# Nanobody variants against an HPt domain-containing protein

The nanobody covered a helical surface of its target, an HPt domain-containing protein, where leucine, isoleucine, phenylalanine and proline side chains lay among charged and polar ones. All structures and binding effects described here were computed and would need to be checked by experiment.

Target sequence: MALNYNLSKVYALSDNDSEFVNEILTLFVTEVPEDLAQIKEGIKKKDHKHAYAYAHKIKPTLDLLGLNVAFEEILQLEAWTKTEGKKKDIEDTFKSIKNQINDAVKEIKKDFDL

Starting nanobody sequence: QVQLVESGGGLVQPGGSLRLSCAASGFTSLLYQLTWVRQAPGKGPEWIATIDMLDYTYYDDSTKGRFTISRDNAKNTLYLQMTSLKPEDTALYYCAKINFFSLPDDIGAIDYRGPGTQVTVSS

Structure prediction before any mutation:
């Protein structure tokens, strides 16, 4: 009964392999916070390719862990990078993505002793 | 041991079609992407397409619309469907494994590749 993530897709894809689930969760909590910092740097410096690269990198894990709202927002961020949009047009969307991921990371760490 | 073995190459006329297959085995983790890369004689490797473990697909612009990547999880097989083939598509085509968290077009991140299958498009 997690509030900020859902493992149904991970279990379905892995045929209930708990070691695969643990591997995904470990990578999510260790890799994705740094990837968010990279996206933020790309937005800050108007480096759209850099922001795209890291948004694209984390997108599958948002889908896999059931962060559905963050997933839809990462699609908006990717579109923003392709149109080379203005920083102020995406900052609120990025903040929303970051908060959802941070909430999921906190809950995952608590639930799995990470 | 990771093994990737391609098949389906051959000689085909311009405008023709081929379907390449890549038999994959020996993966110890589900955290990967599978990609097609080609290399013509005297040229560097050229990324074609990638599919990840969630079936998201990514294509290089030069072959987009003519080539389609897919896979069959039950058979552990990756495919490249090629249509409207041109003489400039002549190359050695190989499949390769990239880490799930790598960029899908980063051929520098390939950790395993197959020996390749030759595609020759000629009259």
């Amino acid at each position: 009964m997690a509030l900020n993530y859902n493992l149904s897709k991970v279990y379905a894809l892995s045929d209930n392999d708990s070691e695969f689930v643990n591997e995904i969760l470990t990578l999510f909590v260790t890799e994705v916070p740094e990837d968010l910092a990279q996206i933020k740097e790309g937005i800050k410096k108007k480096d759209h390719k850099h922001a795209y690269a890291y948004a694209h990198k984390i997108k599958p894990t948002l889908d896999l862990l059931g962060l559905n709202v963050a997933f839809e927002e990462i699609l908006q961020l990717e579109a923003w990078t392709k149109t080379e949009g203005k920083k102020k047009d995406i900052e609120d969307t990025f903040k929303s993505i970051k908060n959802q991921i941070n909430d999921a990371v906190k809950e995952i760490k608590k639930d799995f002793d990470l | 041991q990771v093994q990737l073995v391609e098949s389906g190459g051959g000689l085909v006329q311009p405008g023709g079609s081929l379907r390449l297959s890549c038999a994959a085995s020996g993966f110890t983790s589900l955290l990967y992407q599978l990609t097609w890369v080609r290399q013509a004689p005297g040229k560097g490797p050229e990324w074609i397409a990638t599919i990840d473990m969630l079936d998201y697909t990514y294509y290089d612009d030069s072959t987009k619309g003519r080539f389609t990547i897919s896979r069959d999880n039950a058979k552990n097989t990756l495919y490249l469907q090629m249509t409207s083939l041109k003489p400039e598509d002549t190359a050695l085509y190989y499949c390769a494994k990239i880490n799930f968290f790598s960029l899908p077009d980063d051929i520098g991140a390939i950790d395993y590749r197959g020996p390749g299958t030759q595609v020759t498009v000629s009259s």

Residues are numbered sequentially along each chain, not by an antibody scheme. The starting binder touched the target through all three loops: CDR1 (Leu30, Leu31), CDR2 (Met53, Leu54, Tyr56, Tyr58) and CDR3 (Phe100, Phe101, Leu103). Each variant was made from the best binder so far, the running best, and compared with it.

## 1. Ser29Lys

In the modelled complex, the Ser29Lys variant bound about as favorably as the starting design. The CDR1 serine had only grazed target Glu23, whereas lysine lay against target Phe20 and formed a salt bridge with Asp17. Meanwhile, binder Leu30 lost target Ser14 and Phe20, and binder Leu31 lost target Glu23, which may have cancelled the gain. The substitution was not kept.

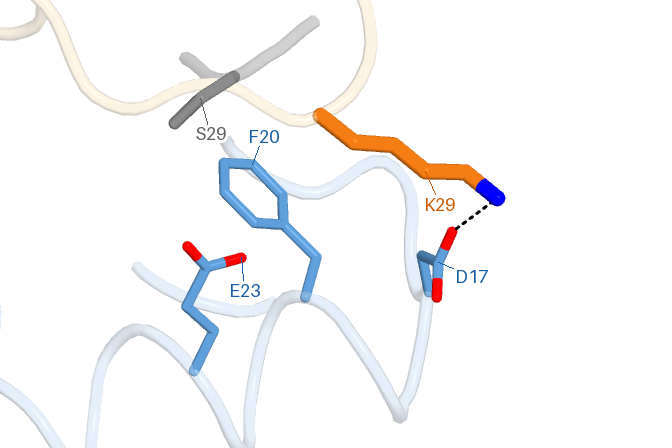
Ser29Lys, with the old side chain in gray, the new one in orange, and target Asp17, Phe20 and Glu23 in blue. Only one of the repeated predictions is pictured each time, with dashes for its possible hydrogen bonds; some don't hold up in repeat predictions, and the text doesn't count them.

## 2. Asp52Asn/Asn99His

With Asp52Asn/Asn99His included, the binder was predicted to outbind the running best. Position 52 in CDR2 shed its negative charge and still only brushed target Pro60. In CDR3, histidine just reached target Leu27, where asparagine had made no stable contact. Binder Tyr58 also gained a hydrogen bond to the backbone of target His56. Neither substitution could be credited alone, and both were carried forward.

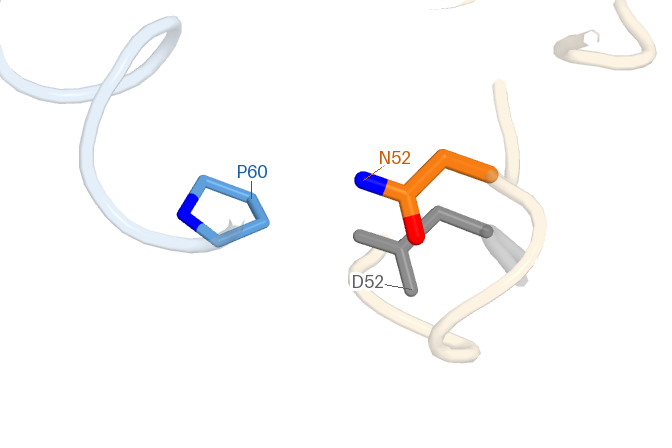
Asp52Asn beside target Pro60.

## 3. Phe101Leu

Within the binder, the Phe101Leu change decreased predicted affinity for the target. The CDR3 phenylalanine had spanned target Ile24, Leu27, Phe28, Glu31 and Thr61. Leucine retained only Leu27 and Glu31, along with the hydrogen bond from its backbone to target Lys57. The smaller side chain probably underfilled this largely hydrophobic patch, and phenylalanine stayed.

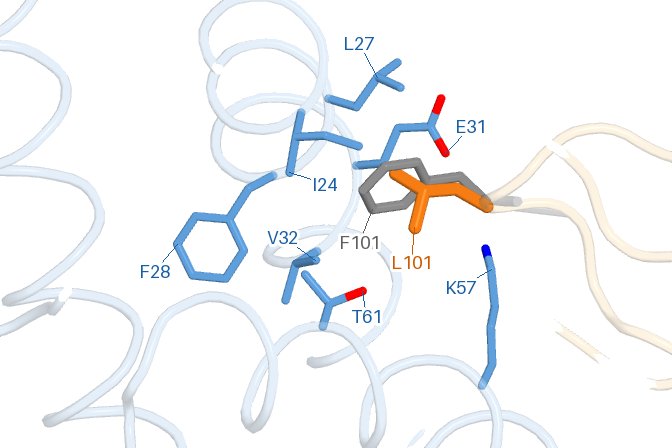
Phe101Leu among target Ile24, Leu27, Phe28, Glu31, Lys57 and Thr61.

## 4. Leu34Glu

For Leu34Glu, the predicted call was enhanced binding. Neither leucine nor glutamate at this CDR1 position made lasting contact with the target, although binder Phe100 gained packing against target Leu64. An indirect effect on loop placement was possible, but the contacts did not show why a charge helped here. The variant became the running best.

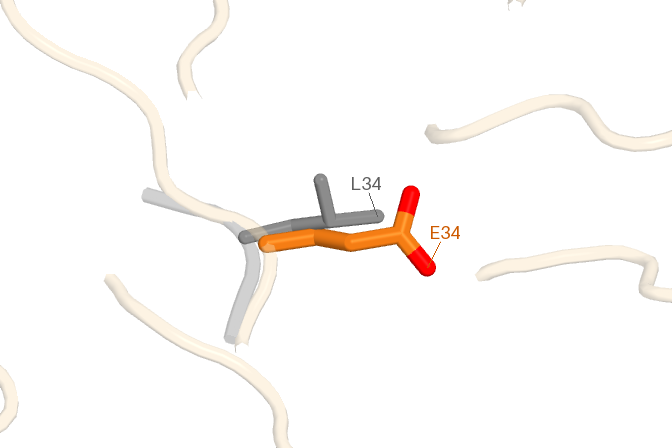
Leu34Glu, with no target residue near enough to be drawn.

## 5. Tyr56Phe/Phe101Ile

In terms of predicted binding, Tyr56Phe/Phe101Ile was a large step backward. Removing the CDR2 tyrosine's hydroxyl cost the hydrogen bond to target Asp63, though the ring kept its packing and added target Phe71. In CDR3, isoleucine held target Leu27 and the backbone bond to Lys57 but gave up Ile24, Phe28, Glu31 and Thr61. Binder Phe100 also lost target Thr61 and Leu64. Either substitution could have contributed, and both were dropped.

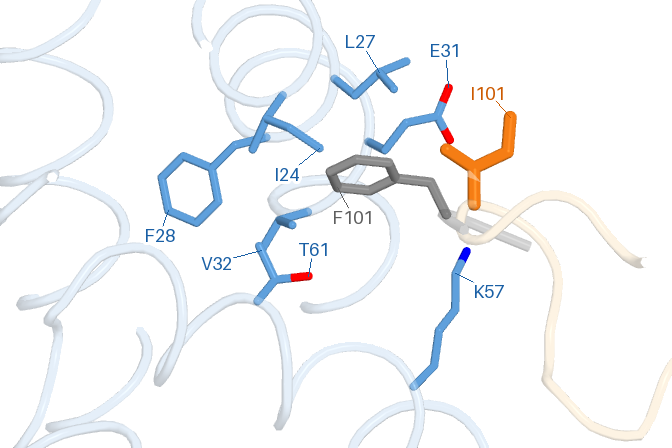
Phe101Ile among target Ile24, Leu27, Phe28, Glu31, Lys57 and Thr61.

## 6. Met53Leu/Asp111Ala

Modelled with the target, the Met53Leu/Asp111Ala variant bound less favorably than the running best. Methionine in CDR2 had touched target Leu13 and Phe20, while the shorter, branched leucine reached only Leu13. Position 111 in CDR3 stayed out of contact, and binder Leu103 lost target Tyr54. Reduced hydrophobic packing was a plausible cause, though an indirect effect of removing the aspartate remained possible. Neither was retained.

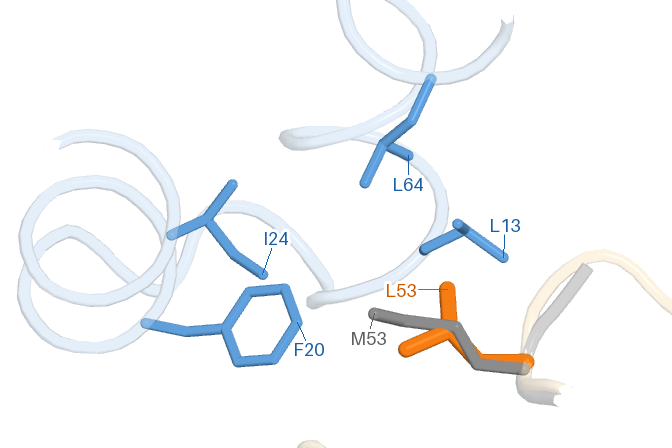
Met53Leu near target Leu13, Phe20, Ile24 and Leu64.

## 7. Leu30Ser/Phe100Met

Carrying Leu30Ser/Phe100Met, the binder was expected to underperform the running best by a wide margin. The CDR1 leucine had covered target Leu13, Ser14 and Phe20, but serine scarcely reached Phe20. The CDR3 ring had rested on target Pro60, Thr61 and Leu64, but methionine merely skimmed Ile24 and Leu64. Binder Met53, Leu54 and Leu103 lost contacts too, suggesting a general loosening. The pair was discarded.

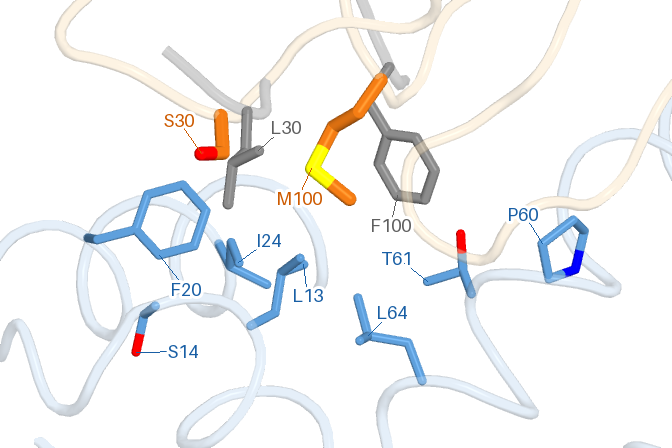
Leu30Ser/Phe100Met with target Leu13, Ser14, Phe20, Ile24, Pro60, Thr61 and Leu64.

## 8. Leu31Ile/Ser102Pro

The Leu31Ile/Ser102Pro change lowered the binder's computed affinity. Isoleucine in CDR1 kept target Phe20, Glu23 and Ile24 and added Leu27. Proline in CDR3, like serine, hardly touched target Lys57, while binder Phe100 lost target Leu64. Proline restricts the backbone and may have strained the loop, but its effect was not isolated. The running best was unchanged.

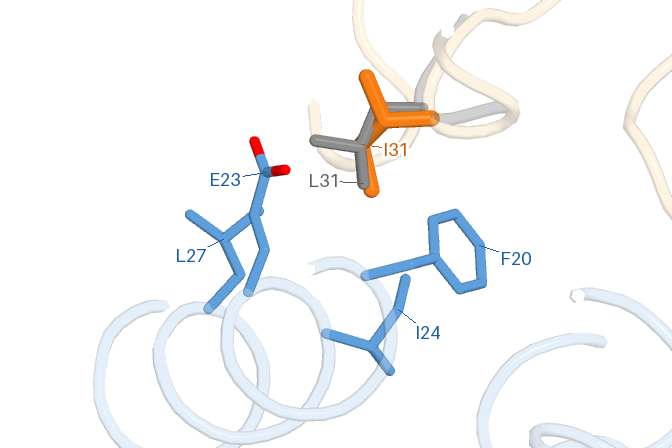
Leu31Ile against target Phe20, Glu23, Ile24 and Leu27.

## 9. Leu54Phe/Tyr56Ile

The prediction for Leu54Phe/Tyr56Ile was sharply reduced binding. In CDR2, leucine had sat against target Leu13, Pro60, Asp63 and Leu64, while tyrosine lay along target Lys59 and Pro60 and hydrogen-bonded to Asp63. The variant could not be placed reliably on the target, so its new contacts were unknown. It was not taken further.

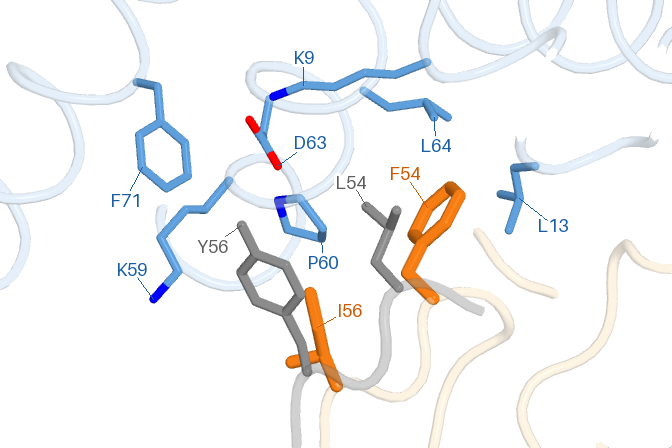
Leu54Phe/Tyr56Ile with target Leu13, Lys59, Pro60, Asp63, Leu64 and Phe71.

## 10. Phe101Leu

For modelled binding, Phe101Leu, now in a binder carrying Glu34, was a major setback. Leucine kept target Leu27 and Thr61 and the backbone bond to Lys57, but lost Ile24, Phe28 and Glu31. As in variant 3, an aliphatic side chain apparently could not cover the same surface as the broad aromatic ring. Phenylalanine again remained.

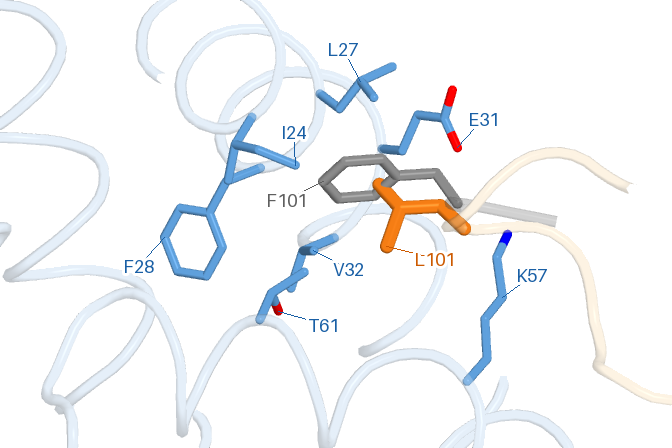
Phe101Leu facing target Ile24, Leu27, Phe28, Glu31, Lys57 and Thr61.

## 11. Leu54Tyr

In the computed complex, the Leu54Tyr variant bound far less favorably than the running best. No dependable placement emerged to compare with leucine's fit against target Leu13, Pro60, Asp63 and Leu64. Together with variant 9, this single substitution suggested that the site had too little room for an aromatic ring. Leucine was retained.

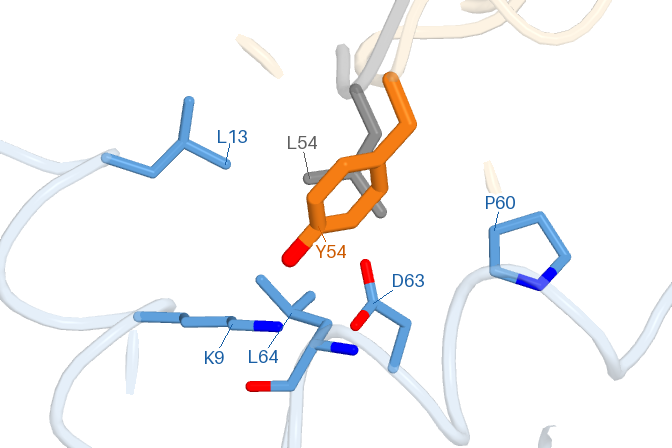
Leu54Tyr with target Lys9, Leu13, Pro60, Asp63 and Leu64.

## 12. Ser102Ile

With Ser102Ile in place, the binder was predicted to track the running best closely. Both side chains made only glancing contact with target Lys57, so the added hydrophobic bulk in CDR3 seemingly found little to bury. Binder Phe100 lost target Leu64 without evident cost. The substitution was not adopted.

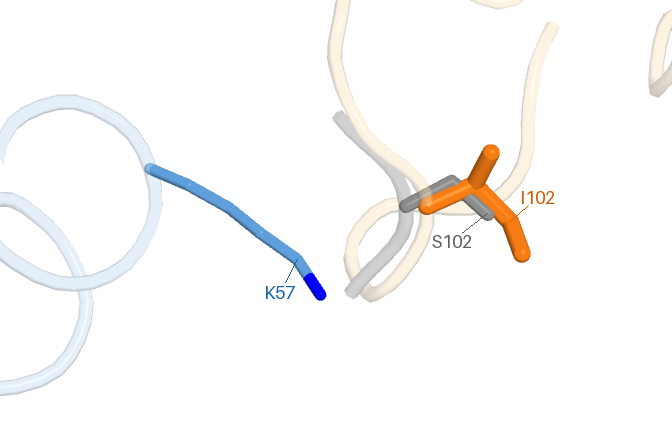
Ser102Ile beside target Lys57.

## 13. Leu54Val/Ser102Ala

Within the binder, Leu54Val/Ser102Ala decreased the expected affinity. Valine kept target Pro60 but no longer reached Leu13, Asp63 or Leu64. Alanine, like serine, just brushed target Lys57, and binder Phe100 lost target Pro60 and Thr61. The contacts pointed to valine being too short, although the alanine's share was not separated. Both were left behind.

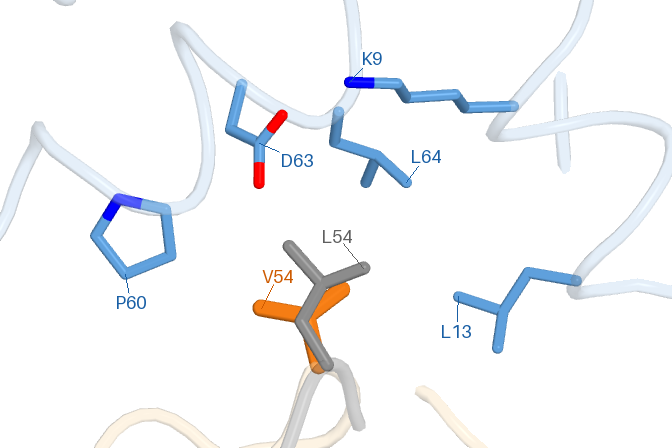
Leu54Val near target Lys9, Leu13, Pro60, Asp63 and Leu64.

## 14. Leu103Phe

For Leu103Phe, the computed call was stronger binding. The CDR3 leucine had packed against target Tyr54 and Lys57, and phenylalanine held these while adding Ala53. Elsewhere, binder Leu31 gained target Leu27, and binder Tyr56 lost target Lys59. The larger ring probably covered this stretch of helix more fully. The variant became the running best.

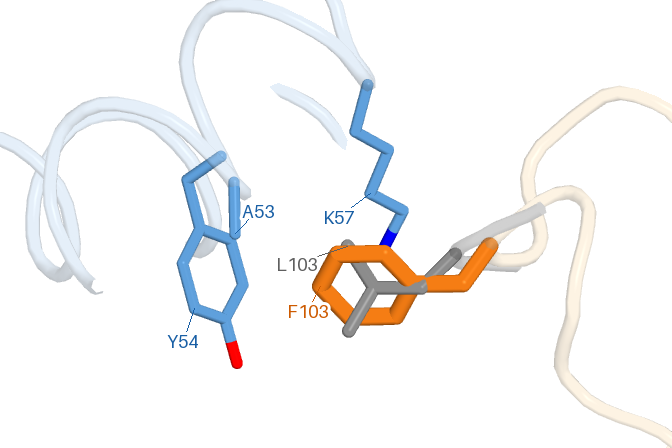
Leu103Phe against target Ala53, Tyr54 and Lys57.

## 15. Met53Phe

In terms of predicted binding, Met53Phe was a step backward. Phenylalanine touched target Leu13, Phe20 and Leu64 just as methionine had, and binder Tyr56 regained target Lys59. The contacts therefore did not explain the decline, though flexible methionine may have fitted the surface better than a rigid ring. Methionine stayed.

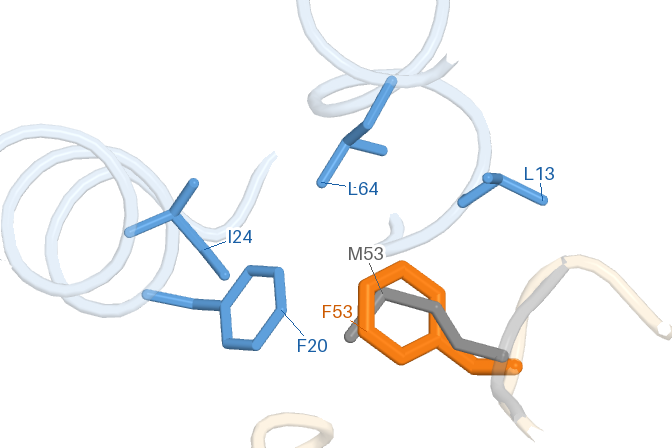
Met53Phe near target Leu13, Phe20, Ile24 and Leu64.

## 16. Tyr58Gln

In models of the complex, the Tyr58Gln variant bound about as favorably as the running best. This CDR2 position traded ring packing on target His56 for a hydrogen bond to the same residue, apparently an even exchange. Binder Leu54 picked up target Lys9, and binder Tyr56 picked up target Lys59. Tyrosine was kept.

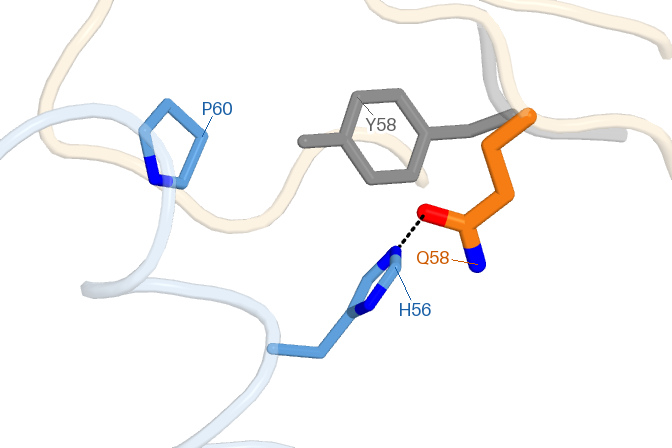
Tyr58Gln beside target His56 and Pro60.

## 17. His99Met/Ser102Asp

With His99Met/Ser102Asp included in CDR3, the binder was expected to outbind the running best. Methionine touched target Leu27 more lightly than histidine had, and aspartate, like serine, only grazed target Lys57. Binder Phe101 lost its backbone hydrogen bond to that lysine. These contacts did not account for the gain. Attraction between the aspartate and the lysine was conceivable, but no salt bridge appeared. Both substitutions were carried forward.

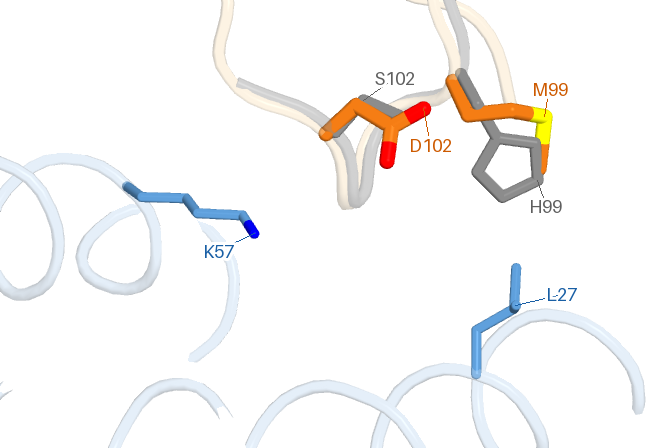
His99Met/Ser102Asp with target Leu27 and Lys57.

## 18. Phe100Trp

The Phe100Trp change reduced the binder's modelled affinity. Tryptophan in CDR3 kept target Pro60 and Leu64 and hydrogen-bonded to Thr61, and binder Phe101 recovered its backbone bond to target Lys57. However, binder Leu30 lost target Leu13, and binder Met53 lost target Phe20 and Leu64. The bulkier ring may have displaced packing worth more than the new bonds. It was not kept.

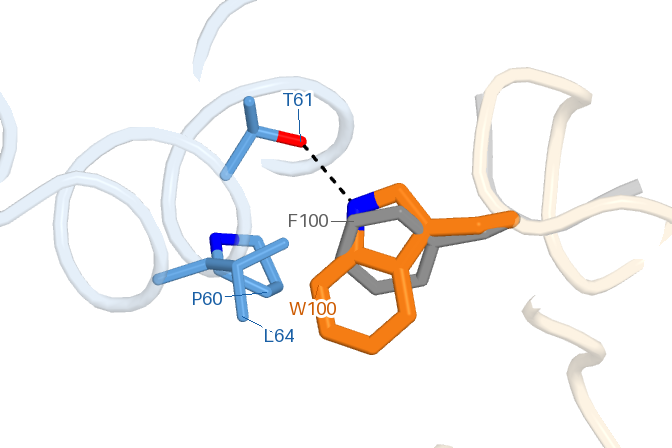
Phe100Trp against target Pro60, Thr61 and Leu64.

## The final design and what the target wants

The overall best was variant 17, which carried Leu34Glu/Asp52Asn/Asn99Met/Ser102Asp/Leu103Phe relative to the start. It was predicted to bind far better than the starting nanobody, and its interface was modelled with confidence.

Final sequence: QVQLVESGGGLVQPGGSLRLSCAASGFTSLLYQETWVRQAPGKGPEWIATINMLDYTYYDDSTKGRFTISRDNAKNTLYLQMTSLKPEDTALYYCAKIMFFDFPDDIGAIDYRGPGTQVTVSS

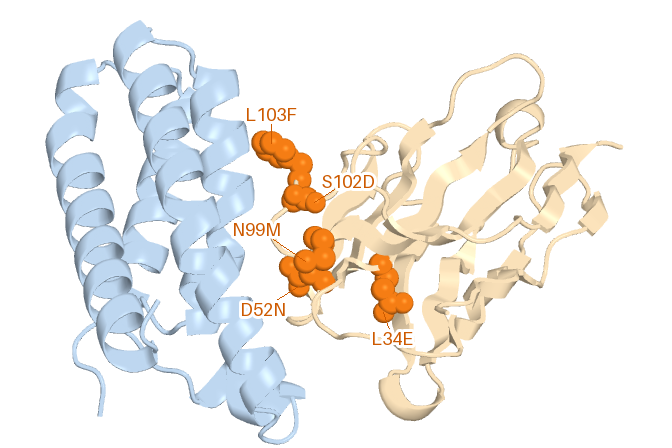
The whole final complex, with the target in pale blue, the binder in pale orange and the side chains that differ from the start as orange spheres.

The predictions favored closely fitted hydrophobic side chains. In CDR3, that meant Phe100 on target Pro60, Thr61 and Leu64, Phe101 on the patch around target Ile24, Leu27 and Phe28, and Phe103 on target Ala53, Tyr54 and Lys57. In CDR2, they favored flexible Met53 by target Leu13 and Phe20, and medium-sized Leu54 by target Pro60 and Leu64. Binder Leu30 and Leu31 around target Phe20, and binder Tyr56 with its hydrogen bond to target Asp63, also looked worth keeping, although each was changed only alongside another position.

Binder positions 29, 58 and 102 tolerated the single substitutions tried. Some predicted gains came from positions with little or no target contact, most clearly binder Glu34. The predictions argued against aliphatic replacements for binder Phe101, aromatic rings at 53 or 54 and tryptophan at 100, and, less certainly, against shrinking Leu30 or Leu54. A new salt bridge or hydrogen bond brought no predicted advantage when hydrophobic packing was lost elsewhere in the interface.